Side-chain replacements in a minibinder against a bacterial outer membrane protein

The target is an outer membrane protein from Pseudomonadota, possibly represented here by a single domain. Its site consists of β-strands rich in aliphatic and aromatic residues, bordered by more polar loops.

Target sequence: MRTKIAAAWLAALVPFASLASTSIQIDARQNCLATVFGKVSNGASATFQLAPGRYVVSIASNNMSCSGGSLTNGCLIDTVMLQGGNGNSHWGVAINRPTVVDVPSTSGLFAYVSDDVCSDNTGQATLLIQTAY

The 73-residue minibinder meets this site mainly with a helix, a loop and a strand that pairs with the target backbone.

Starting binder sequence: MERFRVRVEGETYYVELEEDKKEKGVYHAKVRKENGELLLEVTFLRAKGESLLDLAIKVAVYKFNNKGQFYLN

A model of the two together, with the target as the first chain:
């Protein structure tokens, strides 16, 4: 009689804490919402969701430009607009430095850049969203 | 004219929106302090499917780009 010992190797499933960071790519043209006179060049917000909580939001890897990447006129896009909320809990914030953002309820969030003319924008930025206490 | 209250960093402001008489979808936006002082007057295009509340939020984010998170109702 020979019984083979079937060693069921159970990978230890260590529950990881929720991912502490989320990265959203923002394109200076595709995620641009024009103000006035640029209405024919509109893109769309980048959309995503966050659980209720407190976050630090910042911009990484930013090379967005409003003049086709020309440095001669100094047209750097350094701000990502962020908004969210539902019902009576609407909120917004401009991100141009590490910023605390409170998400009061689960909702769709919208991130975009704002410009008079979107069609000559180039480049991308990464919106970095990190859980905070 | 529509008016929205904005709270940011312990202060209250108003966003006032009025559609242009000639160009449909174009809105004149004014941002005022609680005491009535005009802080900003700018024209915004209301995007397709965007409510006036959504537009007011967009105006507030534009105006308060050097402040923390704001709340609007």
């Amino acid at each position: 009689m020979r019984t083979k010992i079937a060693a069921a190797w159970l990978a230890a499933l260590v529950p990881f804490a929720s991912l502490a960071s989320t990265s959203i790519q923002i394109d200076a043209r595709q995620n641009c919402l024009a103000t006035v006179f640029g209405k024919v060049s509109n893109g769309a917000s980048a959309t995503f969701q966050l659980a209720p909580g407190r976050y630090v939001v910042s911009i990484a890897s930013n090379n967005m430009s409003c003049s086709g990447g020309s440095l001669t006129n100094g047209c750097l896009i350094d701000t990502v607009m962020l908004q969210g909320g539902n019902g009576n809990s609407h909120w917004g914030v401009a991100i141009n430095r590490p910023t605390v953002v409170d998400v009061p309820s689960t909702s769709g969030l919208f991130a975009y850049v704002s410009d008079d003319v979107c069609s000559d924008n180039t480049g991308q930025a990464t919106l970095l969203i990190q859980t905070a206490y | 004219m529509e008016r929205f209250r904005v709270r940011v960093e312990g202060e209250t402001y108003y966003v006032e929106l009025e559609e242009d008489k000639k160009e449909k979808g174009v809105y004149h936006a004014k941002v005022r302090k609680e005491n009535g002082e005009l802080l900003l007057e700018v024209t915004f295009l209301r995007a397709k499917g965007e409510s006036l509340l959504d537009l007011a939020i967009k105006v507030a984010v534009y105006k308060f780009n050097n402040k923390g998170q704001f709340y609007l109702n």

All structures and binding outcomes are computed predictions about the interface, unsupported by experiment. Each variant is made from and compared with the baseline, the best design so far. Replacements are always in the binder.

The first variant is Gln69→Arg. This loop glutamine lies against target Trp91, Val93, Val101 and Asp102 and hydrogen-bonds to the Asp102 backbone. Predicted binding is greatly reduced. No reliable bound arrangement emerges, perhaps because a longer, charged side chain cannot reproduce the amide's fit among largely nonpolar neighbours.

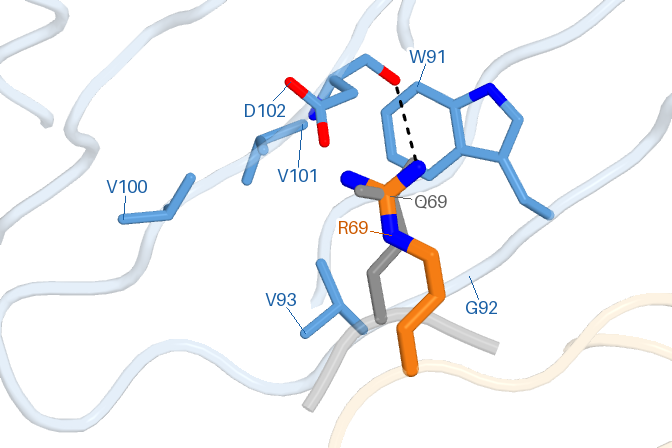
Gln69→Arg near target Trp91, Val93 and Asp102, with the old side chain gray, the new one orange and target residues blue. Each close-up shows one of several predicted models, with close polar atoms joined by dashes; the text goes by what most predictions agree on, which may be fewer bonds.

Asn65→Pro alters a loop residue whose backbone hydrogen-bonds to target Asn96. The replacement is predicted to be neutral and is not kept. Proline preserves the bond, which suggests that the asparagine side chain contributes little.

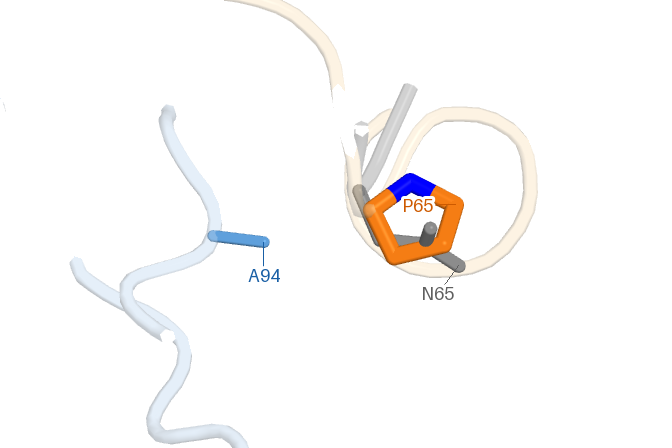
Asn65→Pro near target Ala94.

Gln69→Phe puts an aromatic ring in place of the amide beside target Trp91 and Asp102. This variant is a far poorer predicted binder. It cannot be placed with confidence, and the ring's inability to hydrogen-bond suggests that hydrophobicity is no substitute for glutamine's shape and polarity.

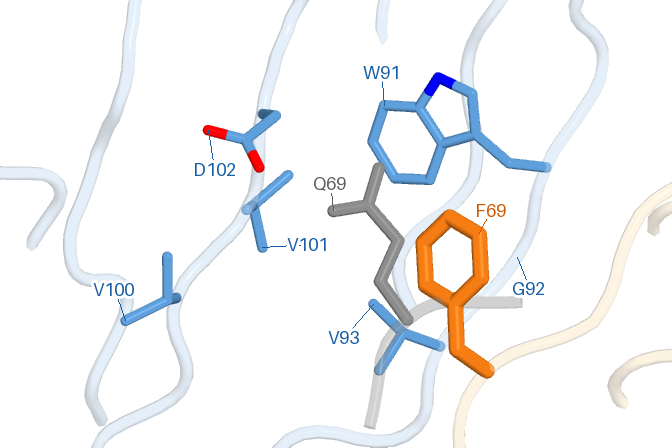
Gln69→Phe near target Trp91, Val93 and Asp102.

In the helix, Leu53→Tyr changes a residue resting on target His90. It is expected to help, and becomes part of the baseline. Tyrosine keeps that contact, while binder Asp54 gains hydrogen bonds to target Gln83 and His90, and binder Ile57 reaches target Trp91 as binder Phe70 leaves it. The benefit may come from a better-seated helix.

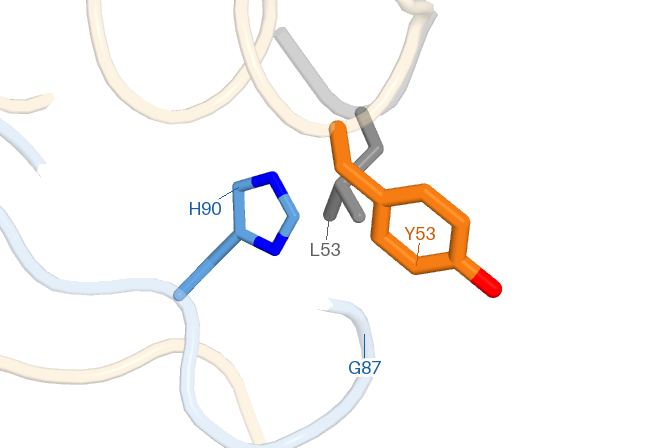
Leu53→Tyr near target Gly87 and His90.

Further along the helix, Val61→Asn replaces a side chain lying over target Met81, Gly92 and Ala94. It is predicted to be strongly deleterious. No dependable complex is obtained, plausibly because burying an amide on this nonpolar patch costs it its hydrogen bonds to water.

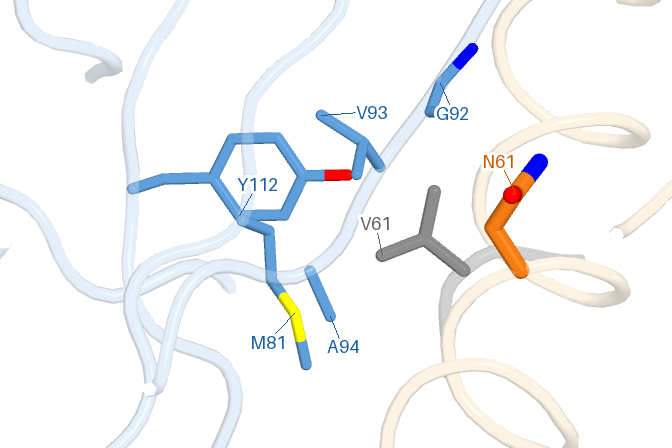
Val61→Asn, overlaid on the earlier design's pose, near target Met81, Gly92 and Ala94.

Asp54→Glu/Tyr62→Phe changes the aspartate bonded to target Gln83 and His90 and a helix tyrosine touching target Thr35. The variant is expected to be a much weaker binder. Its placement is uncertain; the longer acid could disturb the His90 bond, or the missing hydroxyl could matter, but the effects cannot be separated.

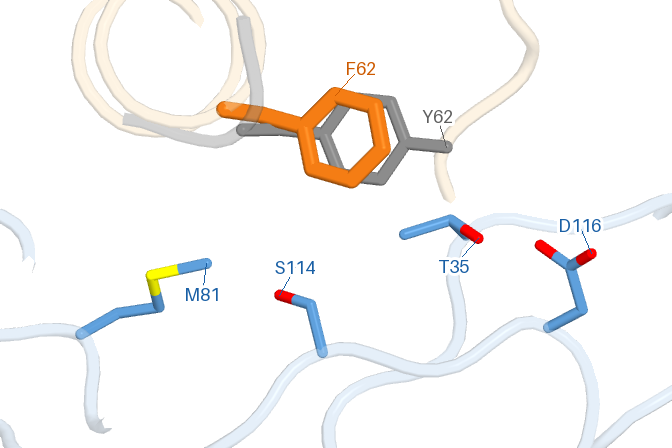
Tyr62→Phe, overlaid on the earlier design's pose, near target Thr35, Ser114 and Asp116.

Val42→Lys/Phe70→Val involves two binder strands. Val42 only grazes target Thr35, whereas Phe70 covers target Gly92 and pairs with its backbone. Predicted binding is greatly improved, and both replacements are carried forward. Lys42 forms a salt bridge with target Asp116, Val70 retains the backbone pairing, and binder Leu45 meets target Phe37. Valine's preference for β-strands may steady the pairing, although neither replacement is tested alone.

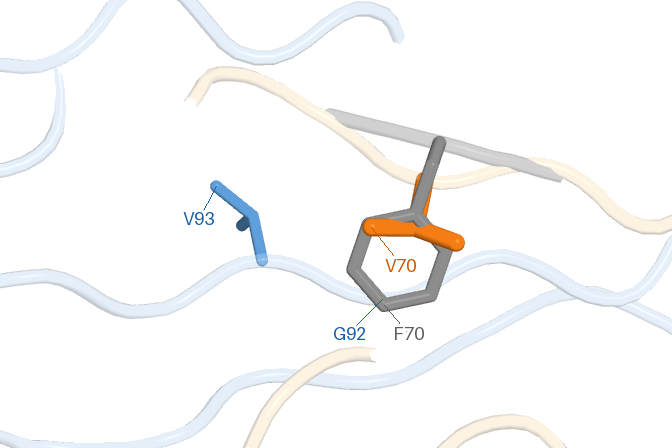
Phe70→Val near target Gly92 and Val93.

Phe44→Leu/Val70→Leu exchanges a strand residue resting on target Thr35 and the valine paired with target Gly92. The combination is expected to hurt considerably. Leu70 holds the backbone bond, but Leu44 scarcely reaches Thr35, the Lys42 salt bridge disappears, and binder Asp54 leaves target Phe110. Loss of the aromatic ring, of β-branching, or of both may be responsible.

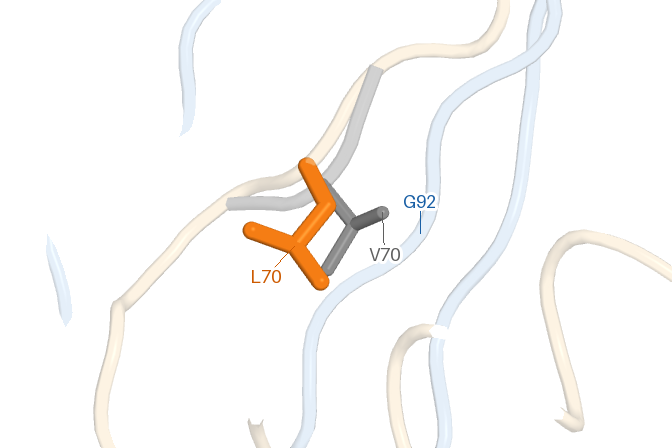
Val70→Leu near target Gly92.

Val61→Tyr/Tyr71→Trp enlarges the helix residue over target Met81 and Gly92 to Ala94, and a strand residue against target Trp91. The result is a much poorer predicted binder. Tyr61 nevertheless hydrogen-bonds to the target backbone at Leu82 and Val93, and Trp71 adds target Pro104. Contacts with target Phe37, Gly87, Ala94 and Phe110 are lost, so the added bulk may displace the rest of the interface.

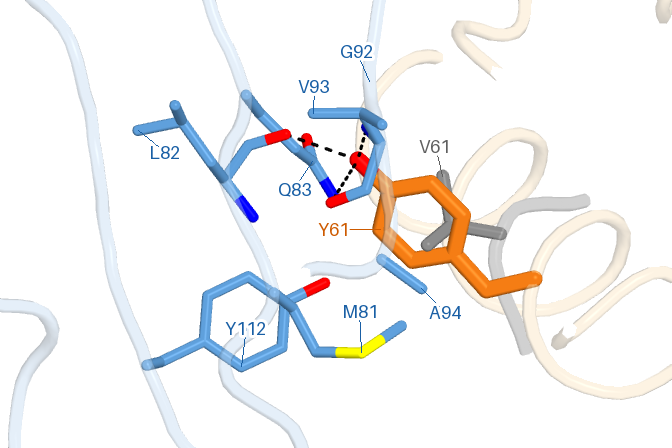
Val61→Tyr near target Met81, Leu82, Gln83 and Val93.

Tyr62→Trp/Asn65→Arg alters the residues touching target Thr35 and Asn96, respectively. Predicted binding is essentially unchanged, and the baseline stands. Trp62 lies against target Ser114 instead, while Arg65 loses the backbone bond and only brushes target Ala94 and Asn96. Both positions may be tolerant, or their effects may cancel.

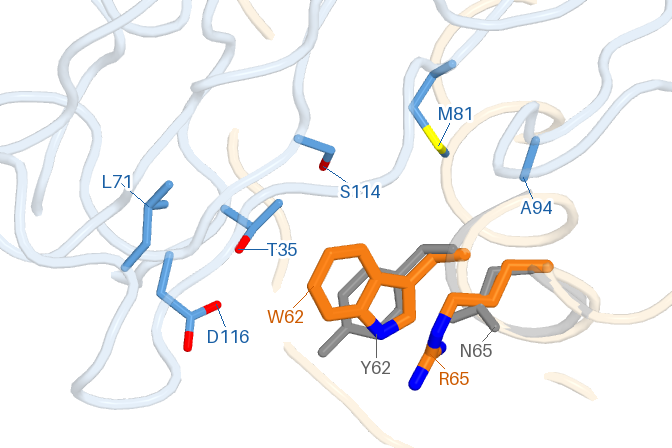
Tyr62→Trp/Asn65→Arg near target Thr35, Ala94 and Ser114.

Val70→Ile adds a carbon to the residue paired with target Gly92. It is predicted to be neutral, so valine stays. The backbone bond persists, as seems reasonable for another β-branched residue suited to a strand.

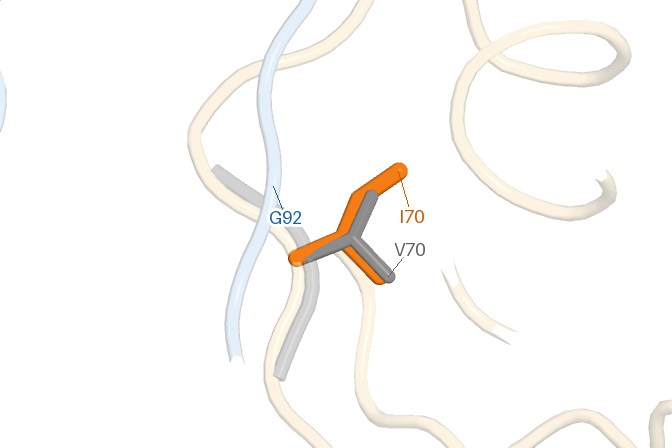
Val70→Ile near target Gly92.

Val61→Leu lengthens the side chain on target Met81, Gly92, Val93 and Ala94. The variant is expected to bind about as well and is not adopted. Leucine keeps all but Ala94, suggesting that this patch accepts a modestly larger aliphatic group.

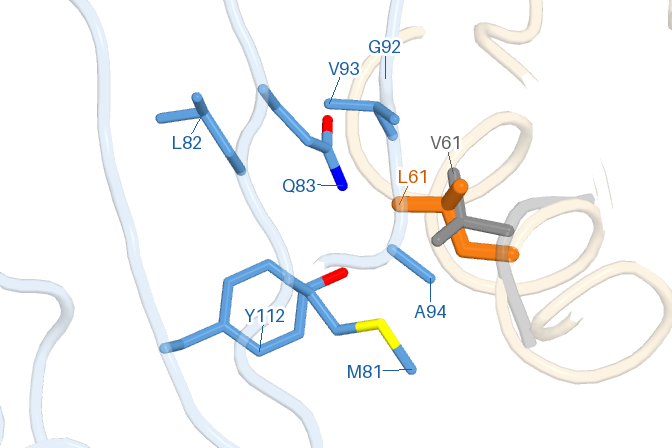
Val61→Leu near target Met81, Gly92, Val93 and Ala94.

Lys42→Glu reverses the charge that pairs with target Asp116. Predicted binding is about the same, and lysine is retained. Glu42 loses the salt bridge and merely skims target Val36. The bridge therefore appears dispensable, which hints, without proving it, that Phe70→Val mattered more in the earlier pair.

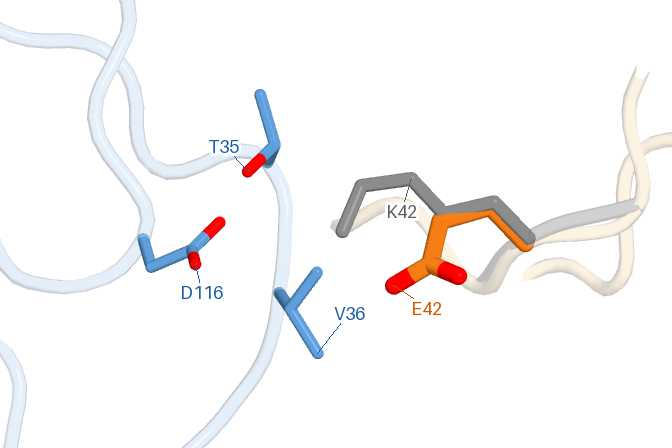
Lys42→Glu near target Thr35, Val36 and Asp116.

Ala29→Ser/Tyr53→Glu changes a strand residue with no persistent target contact and the tyrosine, which now rests on target Gly87 and Asn88. The pair is expected neither to help nor to hurt, and is set aside. Glu53 makes only glancing contact with target Gly87 and His90, so the ring seems unnecessary in this baseline; the contacts do not explain why.

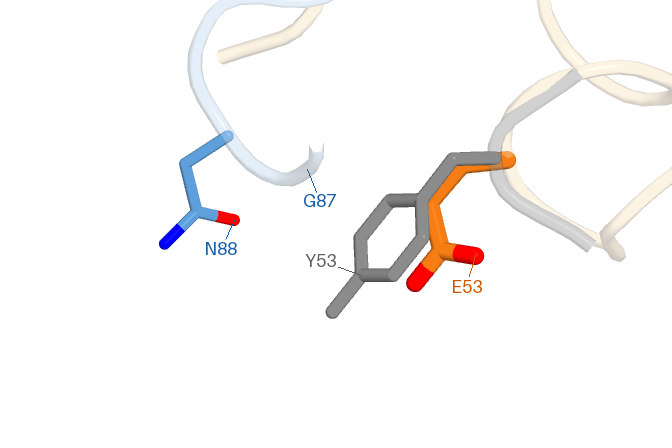
Tyr53→Glu near target Gly87 and Asn88.

In Glu23→Gln/Leu72→Met, the loop glutamate has no stable target partner, while the leucine touches target His90 and pairs with its backbone. Predicted binding is effectively unchanged, and neither is kept. Gln23 grazes target Phe37, and Met72 adds target Asn88 while preserving the pairing, which probably matters more than the exact side chain.

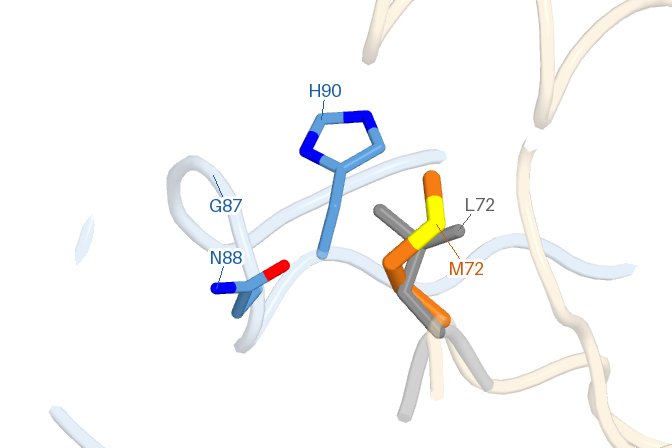
Leu72→Met near target Gly87, Asn88 and His90.

Lys58→Arg replaces a helix residue lying against target Tyr112. The variant is expected to be a stronger binder and becomes the baseline. Arginine keeps Tyr112, reaches target Leu33 and hydrogen-bonds to the backbone of target Ala34. Binder Leu45 leaves target Phe37 for Val40 and Ser41 and also pairs with the Ala34 backbone. With charge conserved, the gain likely reflects the reach and hydrogen-bonding capacity of the guanidinium group.

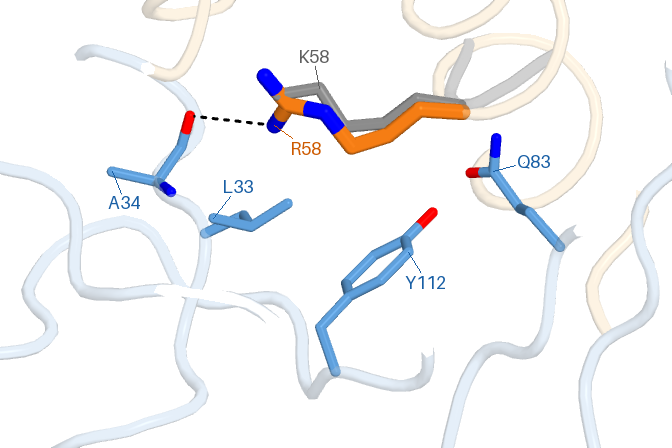
Lys58→Arg near target Leu33, Ala34 and Tyr112.

The best design overall carries Val42→Lys/Leu53→Tyr/Lys58→Arg/Phe70→Val. It is a far better predicted binder than the start, with a confidently modelled interface.

Final binder sequence: MERFRVRVEGETYYVELEEDKKEKGVYHAKVRKENGELLLEKTFLRAKGESLYDLAIRVAVYKFNNKGQVYLN

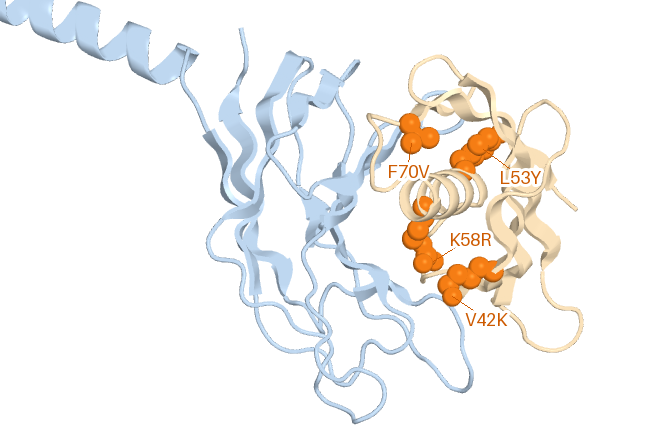
The final complex, with the target pale blue, the binder pale orange and side chains that differ from the start as orange spheres.

For this target, the predictions favor a binder strand that pairs through positions 70 and 72 with target Gly92 and His90, with valine or isoleucine at 70 and leucine or methionine at 72. Just before it, they favor Gln69, which lies against target Trp91 and bonds to the target backbone at Asp102. The helix is best served by valine or leucine at 61, over target Met81, and by arginine at 58, spanning target Tyr112, Leu33 and Ala34. Tyrosine is preferred to leucine at 53, although glutamate is later tolerated, and positions 42 and 65 appear permissive.

The predictions argue against arginine or phenylalanine at 69 and asparagine at 61. They also disfavor Asp54→Glu/Tyr62→Phe, Phe44→Leu/Val70→Leu and Val61→Tyr/Tyr71→Trp. Because blame within these pairs is unresolved, the cautious course is to keep binder Asp54 on target His90, binder Phe44 and Tyr62 on target Thr35, and binder Tyr71 on target Trp91, and to avoid aromatic bulk at 61 and leucine at 70.